# Nanobody variants against the flagellar secretion chaperone FliS

The target was the flagellar secretion chaperone FliS from a Deltaproteobacteria bacterium.

Target sequence: MQEGKEMQPNAYQAYQENQVKTADRPRLVVMLYEEAIRYLKEAVQAFKEGDHERKGERLVFGMEVISELLASLDTEAGGEIAKNLKGLYTYMLQRLVLADAEGDPEKVQEVISLLQELLEAWKEVSHRR

Starting nanobody, numbered sequentially along the chain: EVQLVESGGGVVQPGGSLRLSCAASGFTLIGTLMYWYRQAAGIERELIAYIIGRRFTEYVDSVKGRFTISRDNSENTMYLQMNSLRAEDTGLYYCARDEGSLFSFLVNEEQLDHWGQGTLVTVSS

Computed backbone of the complex, before any changes:
């Protein structure tokens, strides 16, 4: 039996909030990691090709994804895991700033490697869910 | 206080387009998983799409290729561009967020806690 369109949205919203489909968050974390890694790999390639405009653009895109991951943490509620991730994402962003300033793709590769290690752990969590 | 205000709904012919806006206040879209839902008369509210970051979006099959979600962090506003509209797209469209974050699954529960009032989209001849 369908609810009529004359129902009050607030009351119906409260009833439906526990039944509404939401995003699969572990899967989204994996996909964001993959996106960040892809942009950073593209930045390294652009650096090798001397394409400074593309290098900068791809570096910014990768940093934006890492910043979203960082901003998404709740260290008050998330305990030791959230605090450790906050430290790692902050470190990654600092390294990428230095990589850009120094023209050093090895620092970008370092961040790629850290993301790849974490990605494997997140895939395990996503698989189990 | 957290507020979401939808706008941009209206009456449009089949095949037409509309752009919905969801203006957010009391929080920043950065680091927030944002959703669009719709509700047609007599059915339950349906998830349409969601966005995190500037570019990561996903859509339900019925709207893929026709709808595009985006956001403008400087105006703290999320958008839904709806193209090739059909009669079955008629309904009340809501934006939503939950209090939890992308990582809230690490600690426990995920619950949508803020909804807009909705904006009506009518697709009719």
């Amino acid at each position: 039996m369908q609810e009529g369109k004359e129902m009050q949205p607030n009351a119906y919203q409260a009833y439906q909030e526990n039944q509404v489909k939401t995003a699969d968050r572990p899967r989204l974390v994996v996909m964001l990691y993959e996106e960040a890694i892809r942009y950073l790999k593209e930045a390294v390639q652009a650096f090798k090709e001397g394409d400074h405009e593309r290098k900068g653009e791809r570096l910014v895109f990768g940093m934006e994804v890492i910043s979203e991951l960082l901003a998404s943490l709740d260290t008050e509620a998330g305990g030791e895991i959230a605090k450790n991730l906050k430290g790692l994402y902050t470190y990654m962003l600092q390294r990428l700033v230095l990589a850009d300033a120094e023209g050093d793709p090895e620092k970008v590769q370092e961040v790629i490697s850290l993301l790849q290690e974490l990605l494997e752990a997140w895939k395990e969590v996503s698989h189990r869910r | 206080e957290v507020q979401l205000v939808e706008s941009g709904g209206g009456v449009v012919q089949p095949g037409g387009s509309l752009r919905l806006s969801c203006a957010a206040s009391g929080f920043t879209l950065i680091g927030t998983l944002m959703y669009w839902y719709r509700q047609a008369a007599g059915i339950e509210r349906e998830l349409i799409a969601y966005i995190i970051g500037r570019r990561f979006t996903e859509y339900v099959d019925s709207v893929k290729g026709r709808f595009t979600i985006s956001r403008d962090n400087s105006e703290n506003t999320m958008y839904l561009q709806m193209n090739s509209l059909r009669a079955e797209d008629t309904g009340l469209y809501y934006c939503a967020r939950d209090e939890g974050s992308l990582f809230s699954f690490l600690v426990n529960e995920e619950q949508l806690d803020h909804w807009g009032q909705g904006t009506l989209v009518t697709v009719s001849s």

All structures and binding effects described here came from computation, not measurement.

## p.Asp113Leu

Binder Asp113, in CDR3, had no stable contact with the target. With leucine in its place, the binder was predicted to bind far more tightly, and this variant became the baseline.

Leu113 lay against target Glu17 and Thr22. Binder Gln111 replaced Glu110 against target Arg25, at the cost of a salt bridge, and binder Leu112 left target Thr22. The gain may have come from added packing and the removal of a negative charge near Glu17.

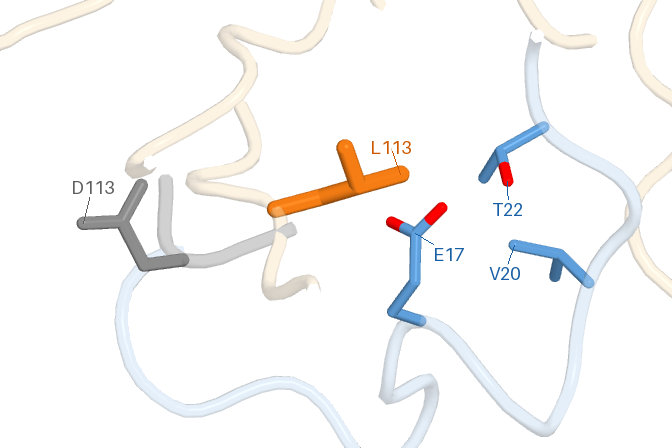
p.Asp113Leu, with the old binder overlaid on the new pose, showing the old side chain in gray, the new in orange, and target Glu17, Val20 and Thr22 in blue. Dashes in these pictures mark polar contacts in a single prediction; a bond that most other predictions lack is treated as absent in the text.

## p.Leu102Glu

Leu102, in CDR3, rested against target helix residues Arg25, Leu28, Val29 and Ser72. When glutamate was introduced into the baseline, predicted binding weakened, and the edit was dropped.

The pose shifted, bringing Glu102 against target Leu73, Tyr89 and Trp122, with a hydrogen bond to Tyr89. Binder Phe103 lost target Val29 and Leu69, and binder Ser101 lost its bond to target Ser72. The largely nonpolar original site probably accommodated a charge poorly.

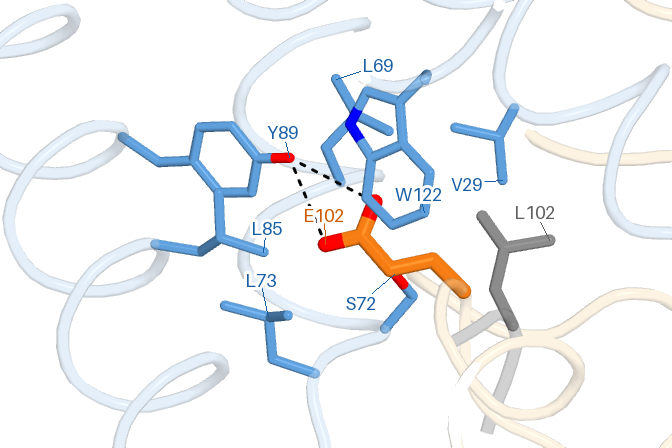
p.Leu102Glu with target Val29, Leu69, Ser72, Leu73, Tyr89 and Trp122.

## p.Tyr50Trp

Tyr50, in CDR2, contacted target Ala23 and Leu28 and hydrogen-bonded to Arg27. This aromatic exchange left computed binding about the same and was not kept.

Trp50 preserved the packing without the hydrogen bond, suggesting that the bond contributed little.

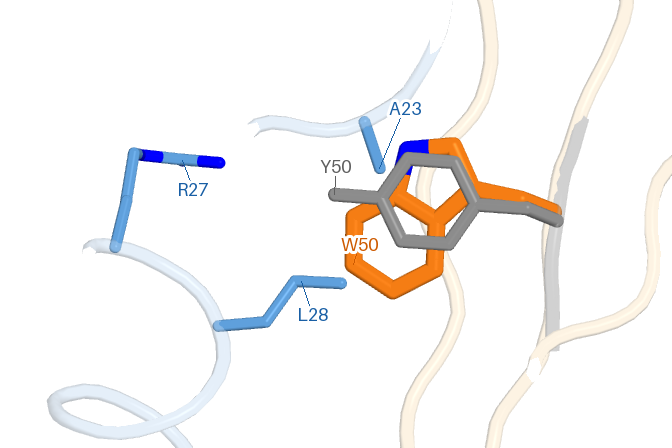
p.Tyr50Trp with target Ala23, Arg27 and Leu28.

## p.Tyr35His

Tyr35, in CDR1, lay on target loop residues Thr22 and Ala23 and hydrogen-bonded to the Ala23 backbone. Once it carried histidine, the binder was predicted to bind more loosely, so tyrosine stayed.

His35 only grazed Thr22. The shorter side chain probably could not reach the loop backbone.

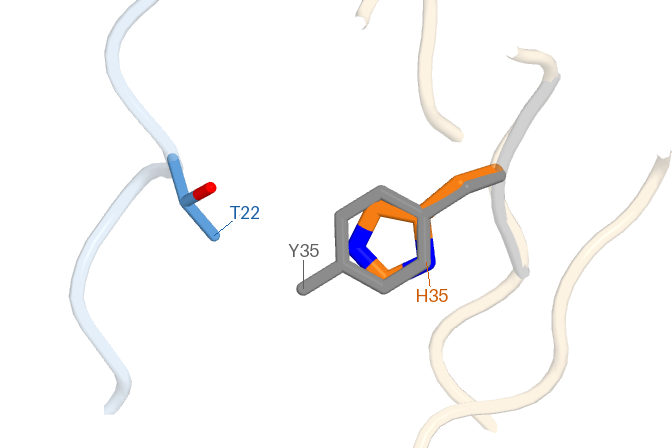
p.Tyr35His beside target Thr22, with the old binder overlaid on the new pose.

## p.Leu102Ile

The baseline's CDR3 Leu102 touched target Arg25, Leu28, Val29 and Ser72. When isoleucine was introduced, predicted binding improved, and the edit was carried forward.

Ile102 kept these contacts except Arg25, while binder Phe56 lost contact with target Glu35. The contacts alone did not explain the gain. Given the glutamate result, the site appeared to prefer a nonpolar residue, with the β-branched shape perhaps fitting better.

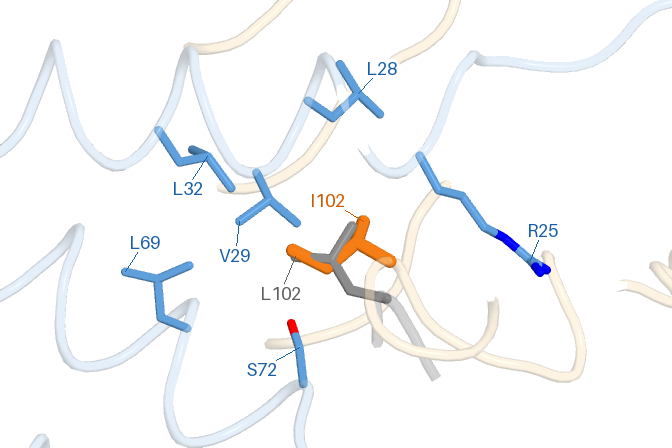
p.Leu102Ile with target Arg25, Leu28, Val29, Leu32, Leu69 and Ser72.

## p.Glu58Trp

Glu58, in CDR2, formed a salt bridge with target Arg27. The acidic-to-aromatic edit left modelled binding essentially as it was, and the baseline stood.

Trp58 merely brushed target Lys21. The lost salt bridge was apparently dispensable, as can happen when water competes for both charges.

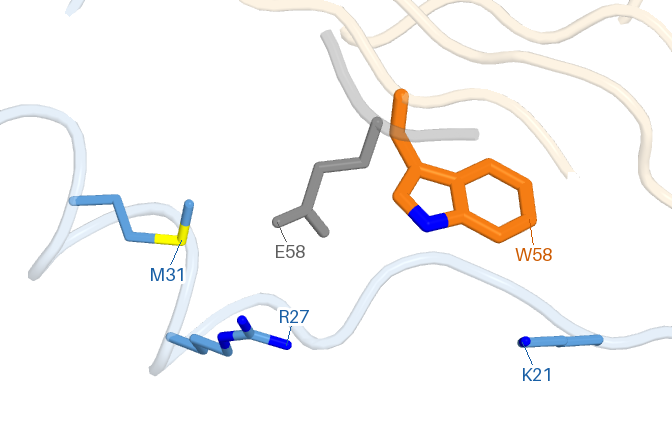
p.Glu58Trp with target Lys21, Arg27 and Met31.

## p.Gly31Lys

Gly31, in CDR1, hydrogen-bonded through its backbone to target helix residues Glu68 and Ser72. With lysine there, the binder was predicted to bind far more loosely, and glycine was retained.

Lys31 lost those bonds and found no lasting partner, despite the acidic Glu68 nearby. The absence of a side chain had probably let the backbone approach the helix closely.

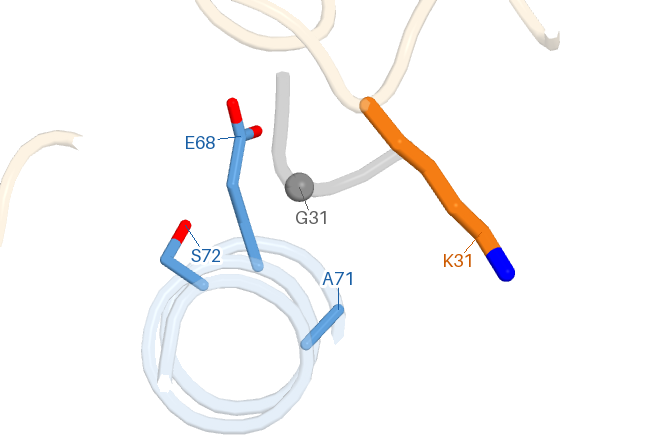
p.Gly31Lys with target Glu68, Ala71 and Ser72.

## p.Ile52Arg

Ile52, in CDR2, sat against target Leu32 and Glu68. When arginine was introduced into the baseline, computed binding weakened greatly, and the edit was discarded.

Arg52 still touched Leu32, formed a salt bridge with Glu68, and hydrogen-bonded to the Glu68 backbone and target Ser72. Binder Gly53, however, lost its backbone bond to Glu68. The new polar contacts probably failed to repay that loss and the cost of burying a bulky, charged group.

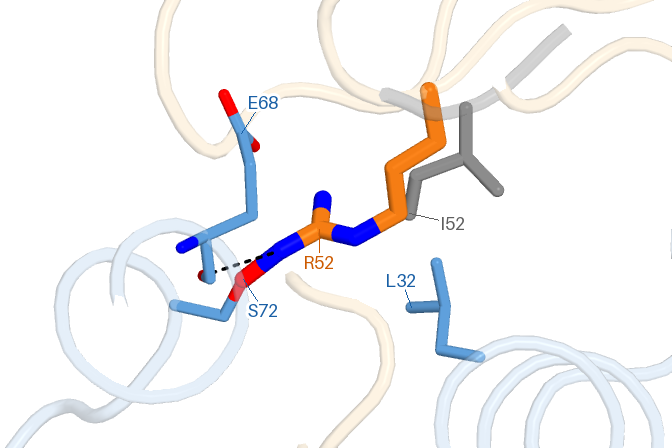
p.Ile52Arg with target Leu32, Glu68 and Ser72.

## p.Asp98Glu

Asp98, in CDR3, made a salt bridge with target Arg25. This charge-conserving edit weakened predicted binding and was not adopted.

Glu98 kept the bridge and also packed against Arg25, while target Leu28 exchanged contact with binder Tyr50 for binder Ile52. These changes offered no clear explanation, although the extra methylene may have strained the local geometry.

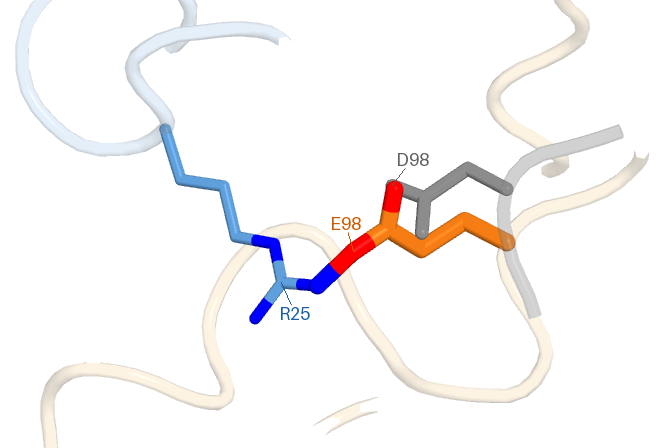
p.Asp98Glu with target Arg25.

## p.Leu112Ser

Leu112, in CDR3, had no persistent target contact in the baseline. With serine in place, the binder was expected to bind much as before, and leucine stayed.

Ser112 likewise did not engage the target, consistent with a position that contributed little.

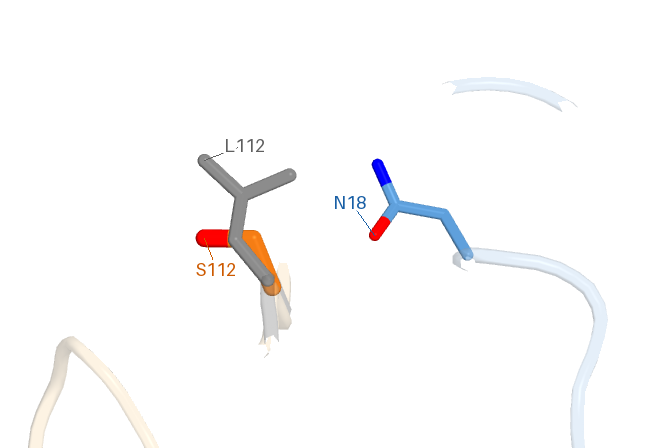
p.Leu112Ser with target Asn18.

## p.Phe56Val

Phe56, in CDR2, covered Leu28, Met31 and Leu32 on a target helix. When valine was introduced, predicted binding improved, and this variant became the baseline.

Val56 retained Met31 and Leu32, while binder Ile52 moved from target Glu68 to Leu28. Binder Phe103 also reached target Leu85, and binder Ser104 hydrogen-bonded to target Arg25. The smaller nonpolar side chain may have let the surrounding loops settle more closely.

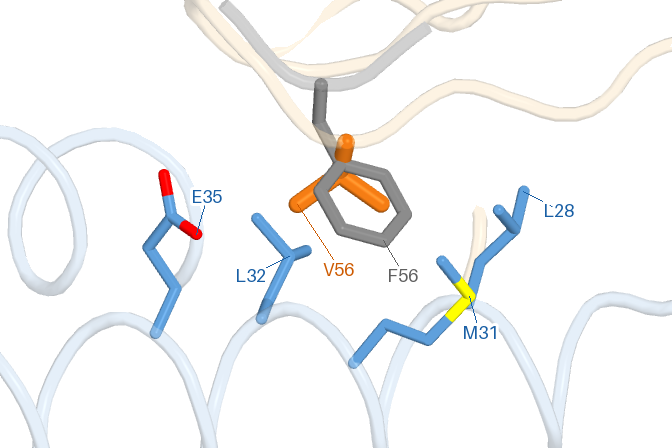
p.Phe56Val with target Leu28, Met31, Leu32 and Glu35.

## p.Glu109Asp

Glu109, in CDR3, made only marginal contact with target Ala77. Shortening this acid left computed binding about the same, so the baseline was unchanged.

Asp109 formed a salt bridge with target Arg129, and the backbone of binder Glu110 replaced Ser104 in bonding to target Arg25. Binder Phe105 and Val107 lost target Val29 and Gly78, respectively. The gains and losses plausibly cancelled.

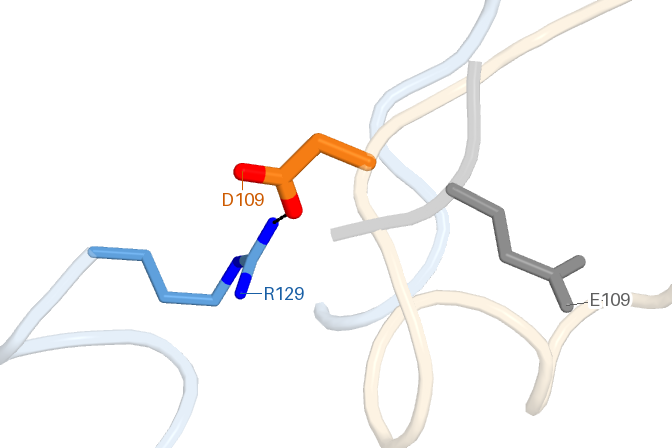
p.Glu109Asp beside target Arg129, with the old binder overlaid on the new pose.

## p.Phe103Pro

Phe103, in CDR3, nestled among target Val29, Leu69, Ser72, Leu73, Leu85, Tyr89 and Trp122. Once it carried proline, the binder was predicted to bind more loosely, and the edit was dropped.

Pro103 touched only Leu73. Binder Ile30 and Ile102 gained some packing, but binder Ile52 and Glu58 lost some, and Ser101 lost its bond to target Ser72. Proline was probably too small for this hydrophobic pocket and may also have reshaped the loop.

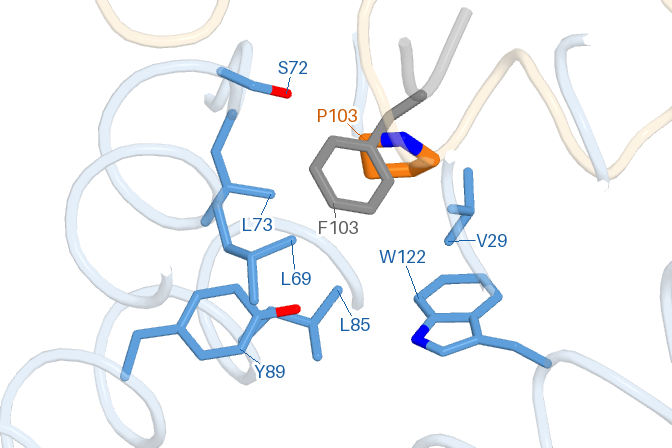
p.Phe103Pro with target Val29, Leu69, Ser72, Leu73, Leu85, Tyr89 and Trp122.

## p.Ser101Phe

Ser101, in CDR3, hydrogen-bonded to the backbone of target Ser72 and, through its own backbone, to target Arg25. When phenylalanine was introduced, modelled binding weakened, so serine was kept.

Phe101 preserved the Arg25 bond and lay against target Asp74. An aromatic ring beside an acid was probably a poor substitute for the hydroxyl's bond to Ser72.

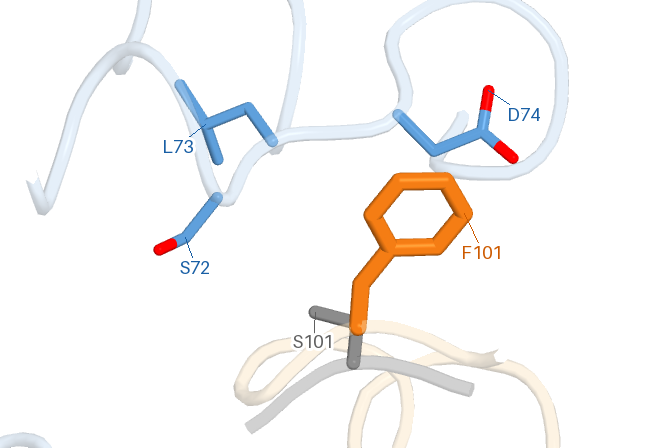
p.Ser101Phe with target Ser72, Leu73 and Asp74.

## p.Leu33Gly

Leu33, in CDR1, leaned on target Leu28. Removing this side chain greatly weakened predicted binding, and the edit was discarded.

Gly33 made no stable target contact, and binder Ile52 also lost Leu28. The edit likely left a cavity in the nonpolar interface and may have made CDR1 more flexible.

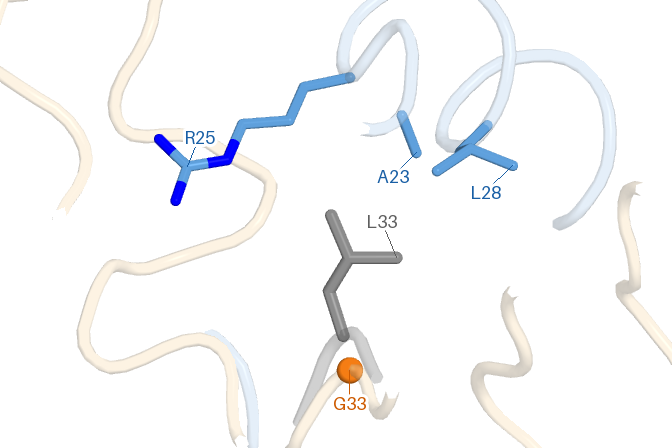
p.Leu33Gly with target Ala23, Arg25 and Leu28.

## p.Phe56Val, p.Leu102Ile and p.Asp113Leu combined

The best variant carried these three edits. It was predicted to bind far better than the starting nanobody, and its interface was modelled with confidence.

Final sequence: EVQLVESGGGVVQPGGSLRLSCAASGFTLIGTLMYWYRQAAGIERELIAYIIGRRVTEYVDSVKGRFTISRDNSENTMYLQMNSLRAEDTGLYYCARDEGSIFSFLVNEEQLLHWGQGTLVTVSS

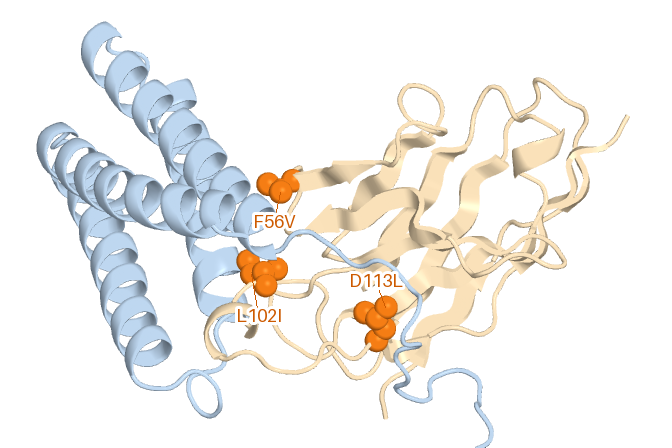
The final complex, with the target in pale blue, the binder in pale orange, and the side chains that differ from the start as orange spheres.

## What the predictions favored

The predictions favored well-fitted nonpolar side chains against target Leu28, Val29, Met31 and Leu32, supplied by binder Leu33, Ile52, Val56 and Ile102. They also favored the large ring of binder Phe103 in the pocket that included target Tyr89 and Trp122, while binder position 50 accepted tyrosine or tryptophan. Leucine was strongly preferred to aspartate at binder position 113, although it had no stable contact in the final model, so removing the acid may have mattered most.

The favored polar contacts appeared to depend on exact reach: binder Gly31 against target Glu68 and Ser72, binder Tyr35 and Ser101 bonded to the target backbone, and binder Asp98 paired with target Arg25. The edits tried at binder positions 58, 109 and 112 made little difference.

In the binder, the predictions disfavored arginine at 52 and glutamate at 102, added bulk at 31 or 101, a longer acid at 98, and smaller side chains at 33, 35 or 103. A new salt bridge did not by itself ensure better predicted binding.